# A nanobody against a bacterial MoaD family protein

An aspartate stands out on a helix of the target, a bacterial MoaD family protein, with a tyrosine and a leucine from the nanobody's CDR3 against it. The loops flanking this helix are rich in acidic residues. Structures and binding outcomes here are computed predictions, not assay measurements.

Target sequence: MPTVRIPTPLRKLTDGQSEVAVEGDDLRTVVGNLDAAHPGLGDRLLDENGQLRRFVNVFVRDEDVRFQDGLDTRVEERDTVSIVPAVAGGA

Starting nanobody: EVQLVESGGGQVETGGSLRLSCQASGSISSIYFMAWFRQRPGKEREFVATILGEDGRTTYGSSVKGRFTISRDNAKSTVYLQMNSLKPEDTAVYYCYALGYRGGSWGQGTQVTVSS

Folding the sequences together gives this model.
């Protein structure tokens, strides 16, 4: 399962975990499974149109998914998905 | 206000097949993600399958890959789970899940029992 790195402001939704594992072979499935396991994460990552929020950066294999296929970016079993708030200074 | 109704559960012998359905209704235009999960006795809920995107890309949990097939009928707002080569360890309550604007919703579940 890919590993998702959870930024500090969101760790209240993951019981304090800095990393969680969910199944998914693309970012859209990973985000859906994140919310299913940790309710609220979907709202923090997606806007009302189901697109990544402008203030949230997501990296797969150390590249911003906006320079890949966005939510359709493929995610492999050994990949790390990093969620990074664009304007984060603290929780 | 998305309502999810699962159906198609029941009892079947090892090696048998079942087809589950999940029909969504209500504010369905806001749904970004639909999937099947299951909860085996004494276990936490686990991911089973999803079908996403305009191209219908599918993803499966490792324990069901190759045996289960997810499909959808967008005109009926329904996803299906074809379960083949069933094993006793597939015995679980199967839940439909939808994530949309303002959060996720779960169905009430449908029991699948696979006898040895």
């Amino acid at each position: 399962m890919p590993t998702v790195r959870i930024p500090t402001p969101l760790r209240k939704l993951t019981d304090g975990q800095s990393e969680v594992a969910v199944e998914g072979d693309d970012l859209r499935t990973v985000v859906g499974n994140l919310d299913a396991a940790h309710p609220g994460l979907g709202d923090r990552l997606l806007d009302e149109n189901g697109q990544l929020r402008r203030f949230v950066n997501v990296f797969v294999r150390d590249e911003d998914v906006r320079f890949q296929d966005g939510l359709d970016t493929r995610v492999e079993e050994r990949d790390t998905v990093s969620i990074v708030p664009a304007v984060a200074g603290g929780a | 206000e998305v309502q999810l109704v699962e159906s198609g559960g029941g009892q079947v012998e090892t090696g048998g097949s079942l087809r589950l359905s999940c029909q969504a209704s209500g504010s369905i235009s806001s749904i970004y993600f639909m999937a099947w999960f299951r909860q085996r006795p004494g276990k936490e809920r686990e991911f089973v399958a999803t079908i996403l995107g305009e191209d219908g890309r599918t993803t499966y949990g490792s324990s069901v890959k190759g045996r289960f097939t997810i499909s959808r009928d967008n005109a009926k707002s329904t996803v299906y789970l074809q379960m083949n080569s069933l094993k006793p360890e597939d015995t679980a309550v199967y839940y439909c899940y939808a994530l949309g604007y303002r959060g996720g919703s779960w169905g009430q579940g449908t029991q699948v029992t696979v006898s040895s």

Numbering runs sequentially along each chain, not by an antibody scheme. Every substitution is in the binder, and each mutant is compared with its parent, the best design so far.

## L99V

The L99V mutant's predicted grip is looser than the parent's. Leu99 in CDR3 rests against that helical aspartate, the target's Asp35, which the shorter valine only grazes. Reach probably matters here.

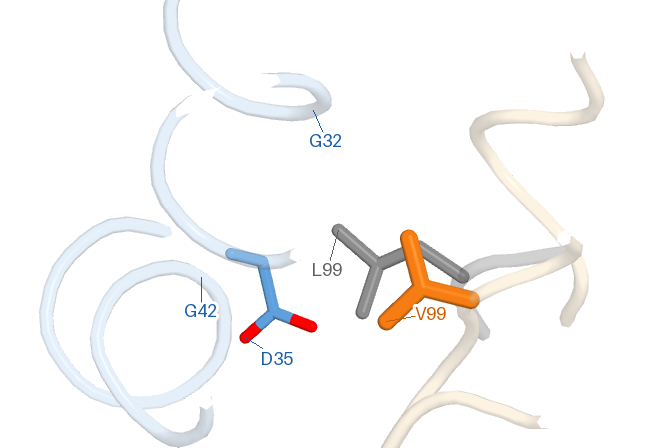
L99V beside target Gly32, Asp35 and Gly42, with the old side chain gray, the new one orange and target residues blue. Each close-up shows one of several predicted models, with close polar atoms joined by dashes; the discussion ignores those that don't recur across predictions.

## Y32L

Y32L produces much looser predicted binding. Tyr32 in CDR1 lies against target Leu46, Asn49 and Gly50 and hydrogen-bonds to the Asp47 backbone. With leucine, no reliable pose emerges, suggesting that this loop favors a flat ring.

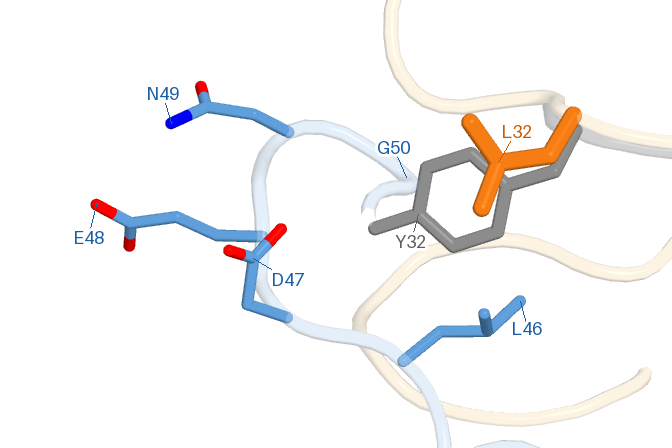
Y32L beside the target loop from Leu46 to Gly50.

## L99I

L99I is predicted to impair binding severely. Leucine's contact with target Asp35 gives way to an uncertain pose. Isoleucine is equally large and hydrophobic, so its branching next to the backbone, shared with valine, may be the difficulty.

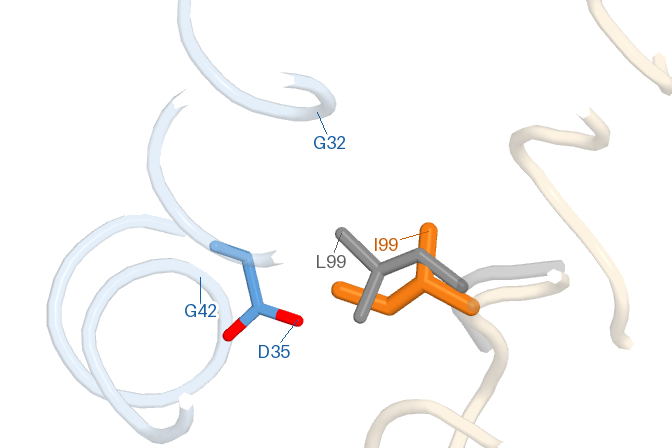
L99I with target Gly32, Asp35 and Gly42.

## T50K

With T50K, computed affinity drops sharply. Thr50 in CDR2 sits against target Thr29, whereas the lysine mutant has no dependable placement. A long, charged side chain may not fit here, however acidic the wider surface.

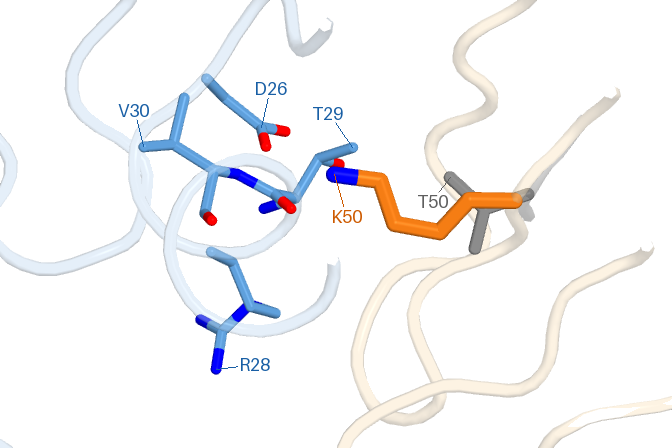
T50K laid onto the parent's pose, near target Asp26, Arg28, Thr29 and Val30.

## Y32F

Y32F makes the binder stickier in the model and is carried forward. The ring gives up the hydrogen bond to target Asp47 and the Leu46 contact, keeps Asn49 and Gly50, and picks up Glu48. The binder's Tyr101 also gains contact with Asp47. Removing the hydroxyl may let both rings settle better against the loop.

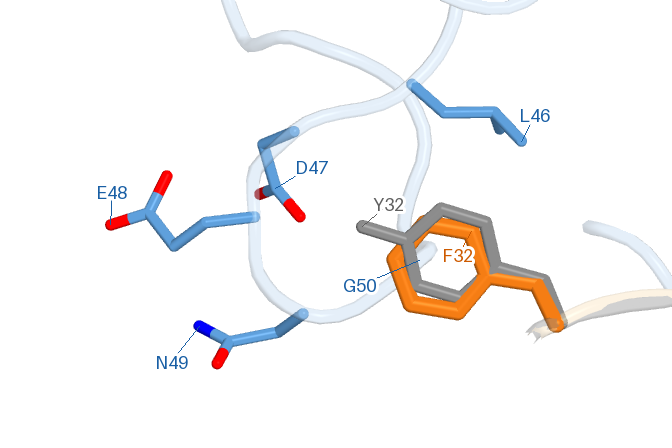
Y32F against target Leu46, Asp47, Glu48, Asn49 and Gly50.

## Y97W

The Y97W mutant should bind far less avidly than the parent. Tyr97 in CDR3 hydrogen-bonds to target Asp35 and the Ala36 backbone while leaning on Ala36. Tryptophan yields no trustworthy pose, perhaps because its double ring crowds the helix.

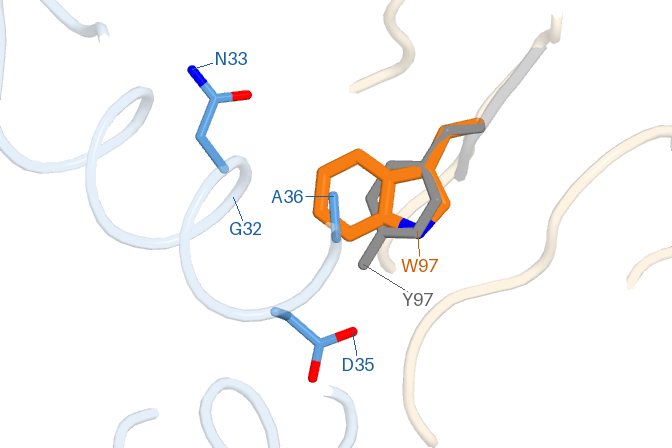
Y97W laid onto the parent's pose, beside target Gly32, Asn33, Asp35 and Ala36.

## Y97S

Y97S loosens the modelled grip greatly, and the pose is again uncertain. Serine keeps a hydroxyl but is probably too short to replace tyrosine against target Asp35 and Ala36. Both a larger and a smaller side chain thus fare badly.

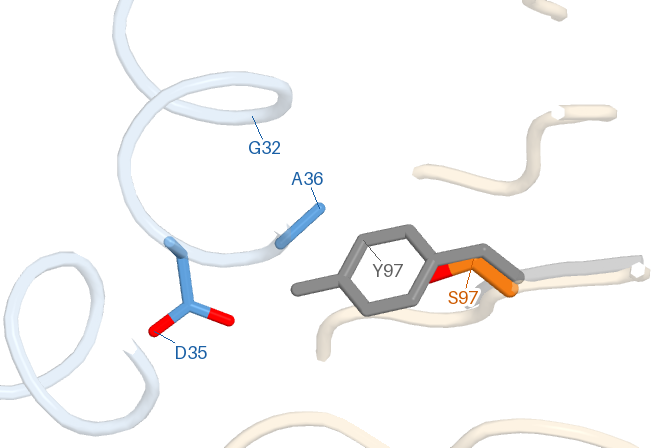
Y97S near target Gly32, Asp35 and Ala36.

## L52Q

L52Q produces tighter predicted binding and joins Y32F in the parent. Both leucine and glutamine at this CDR2 position lie against target Arg28, so the contacts do not explain the gain. An amide may simply suit these charged surroundings better.

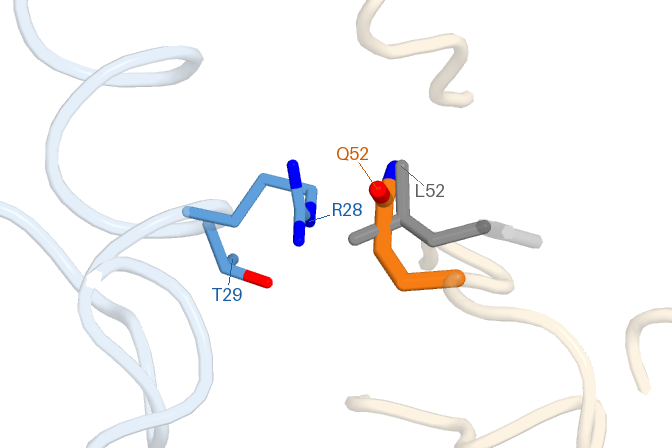
L52Q beside target Arg28 and Thr29.

## F32Y

The reversion F32Y appears in the model to impair binding. In this parent, Phe32 touches target Asn49 and Gly50. Tyrosine adds Leu46 and Glu48, plus hydrogen bonds to the Asp47 and Glu48 backbone. Those bonds may not repay the cost of stripping water from the hydroxyl.

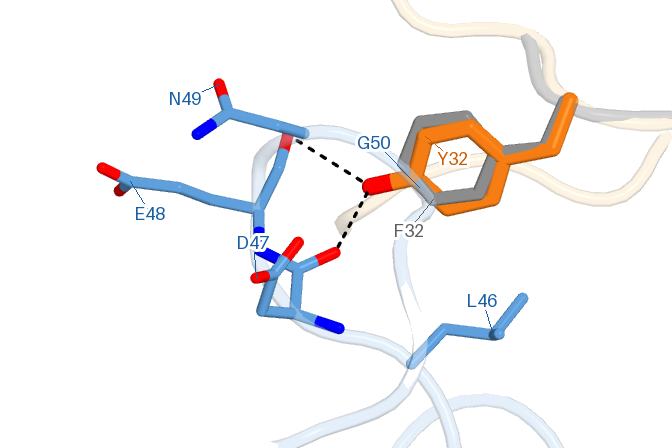
F32Y against the target loop from Leu46 to Gly50.

## L99N

As a result of L99N, predicted affinity falls steeply. Leu99 now touches target Asp35 and Gly42, while asparagine hydrogen-bonds to Asp35 but loses Gly42. It branches where leucine does, so the position seems to need nonpolar bulk as well as shape.

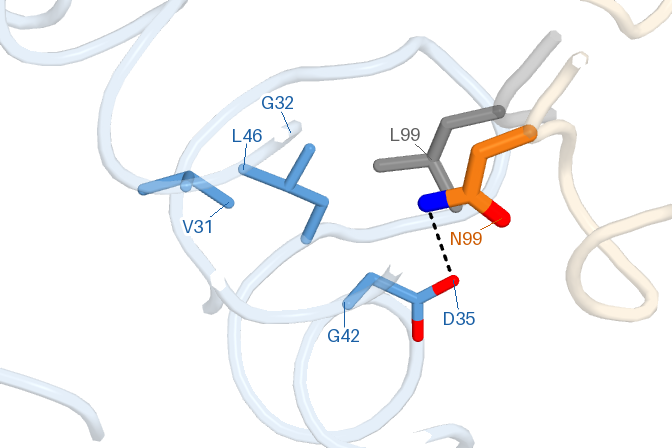
L99N among target Val31, Gly32, Asp35, Gly42 and Leu46.

## R57I

R57I renders the binder less sticky in the prediction. Arg57 in CDR2 forms a salt bridge with target Asp26, whereas isoleucine makes no lasting contact. Losing that charge pair is the likely cost.

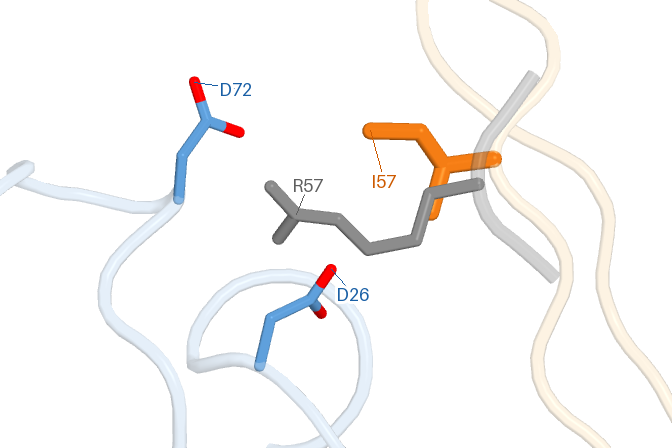
R57I near target Asp26 and Asp72.

## L99V with Phe32 and Gln52

In this background, the L99V mutant should bind much less avidly than its parent. Valine keeps target Asp35 but loses Gly42, and the binder's Phe32 comes away from Asn49 and Gly50. Leu99 may therefore help seat CDR1 too.

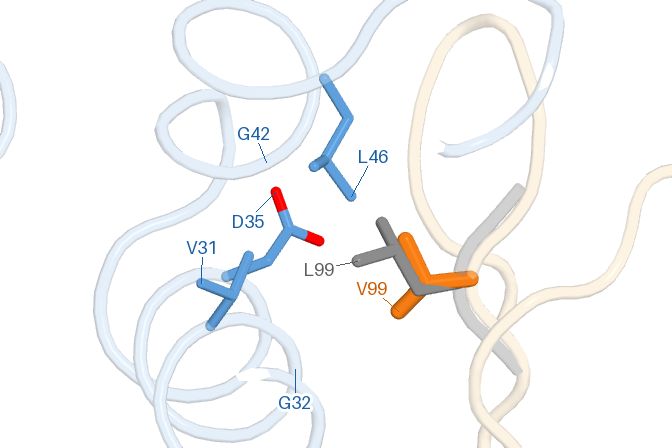
L99V among target Val31, Gly32, Asp35, Gly42 and Leu46.

## F32I

The F32I mutant's computed grip is looser than the parent's. Isoleucine keeps target Gly50 but trades Asn49 for Leu46, while the binder's Leu99 gains Val31 and Leu46. As with leucine earlier, an aliphatic side chain seems a poorer match for this loop than a ring.

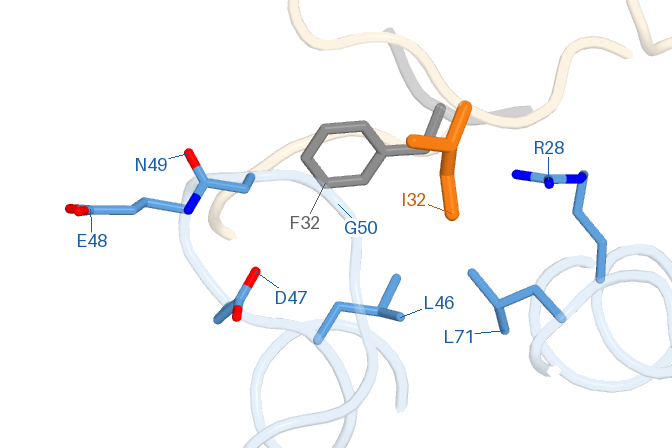
F32I with target Arg28, Leu71 and the loop from Leu46 to Gly50.

## R102N

R102N gives weaker predicted binding. Arg102 in CDR3 only brushes target Asp43, and asparagine has no persistent contact. Opposite charges attract at a distance, which may make the arginine worth more than its light touch suggests.

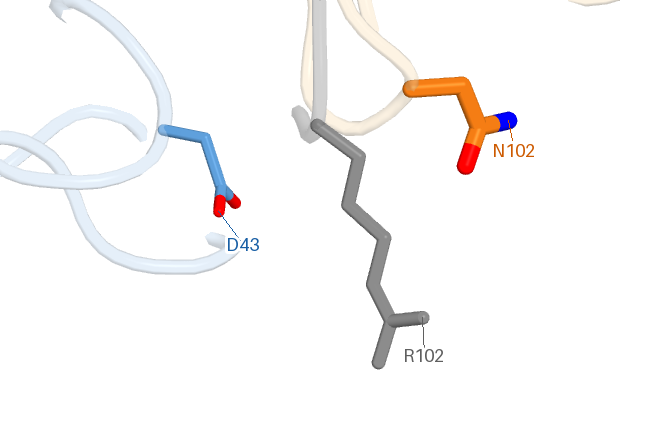
R102N near target Asp43.

## G104Q

G104Q is expected to impair binding greatly. Gly104 in CDR3 scarcely meets target Asp35, while glutamine hydrogen-bonds to its side chain and backbone and touches Pro39. These added contacts do not explain the loss; the binder's loop may need glycine's backbone freedom.

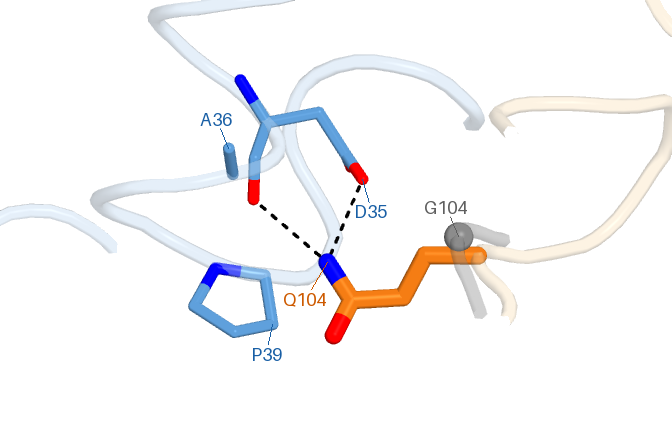
G104Q beside target Asp35, Ala36 and Pro39.

## F33Y

With F33Y, predicted affinity increases, and the substitution is kept. The CDR1 ring still rests on target Thr29 and Gly32, and the new hydroxyl hydrogen-bonds to Asn33. Adding a polar partner without disturbing the packing probably accounts for the gain.

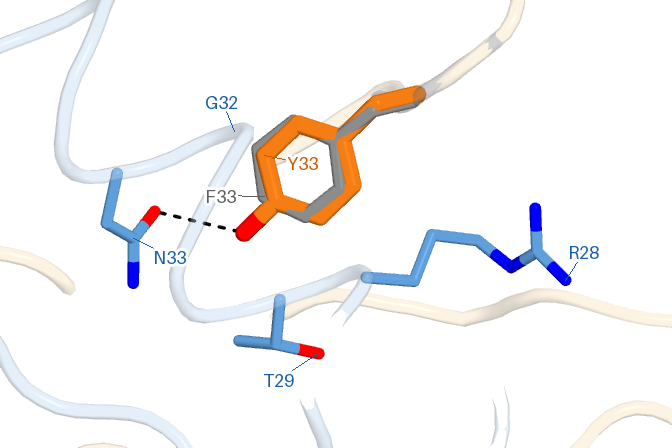
F33Y against target Arg28, Thr29, Gly32 and Asn33.

## Y97F

Y97F leaves the binder about as sticky as its parent in the model, and Tyr97 stays. Phenylalanine forfeits the hydrogen bonds to target Asp35 and Ala36 but lies against both residues, and the binder's Phe37 gains Asn33. Given the tryptophan and serine results, ring size seems to matter more than the hydroxyl.

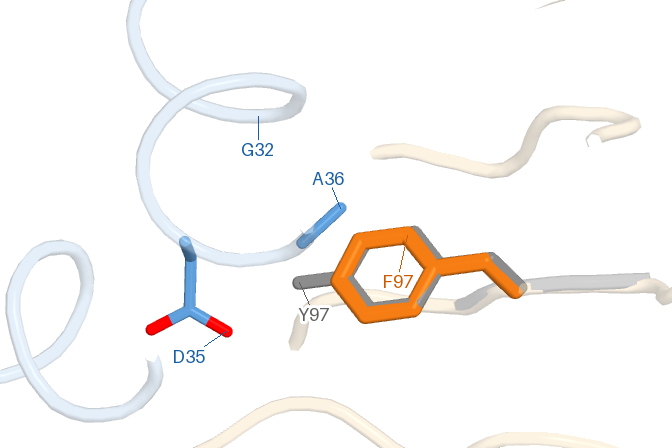
Y97F beside target Gly32, Asp35 and Ala36.

## The resulting design

The best design carries Y32F, F33Y and L52Q. It is predicted to bind far better than the starting nanobody, with a confidently modelled interface.

Final sequence: EVQLVESGGGQVETGGSLRLSCQASGSISSIFYMAWFRQRPGKEREFVATIQGEDGRTTYGSSVKGRFTISRDNAKSTVYLQMNSLKPEDTAVYYCYALGYRGGSWGQGTQVTVSS

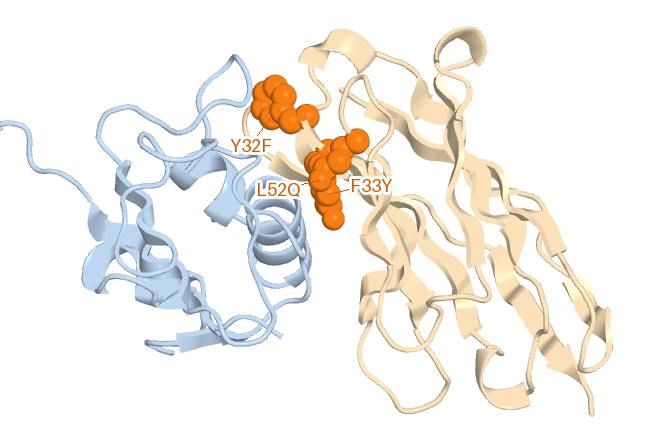
The whole final complex, with the target pale blue, the binder pale orange and side chains that differ from the start as orange spheres.

## What this target wants

Along the target helix, the predictions favor closely fitted side chains. Binder position 33 prefers tyrosine, covering Thr29 and Gly32 and bonding to Asn33. Position 97 takes tyrosine or phenylalanine against Asp35 and Ala36, but not tryptophan or serine. Position 99 prefers leucine to valine, isoleucine or asparagine. Against the target loop from Leu46 to Gly50, position 32 does best with phenylalanine.

Around the acidic rim, the predictions favor polar and basic residues. In the final model, binder Gln52 hydrogen-bonds to target Asp26 and Thr29, Arg57 pairs with Asp25 and Asp26, and Arg102 pairs with Asp43. The binder's Phe37, Phe47, Thr59, Ser62, Tyr101 and Trp106 also make contact, though their importance is untested.

The models argue against replacing either arginine with the neutral residues tried, putting lysine at 50, or exchanging Gly104 for glutamine. Nor is an extra hydrogen bond sufficient: it accompanies a predicted gain at position 33, but losses at 32, 99 and 104.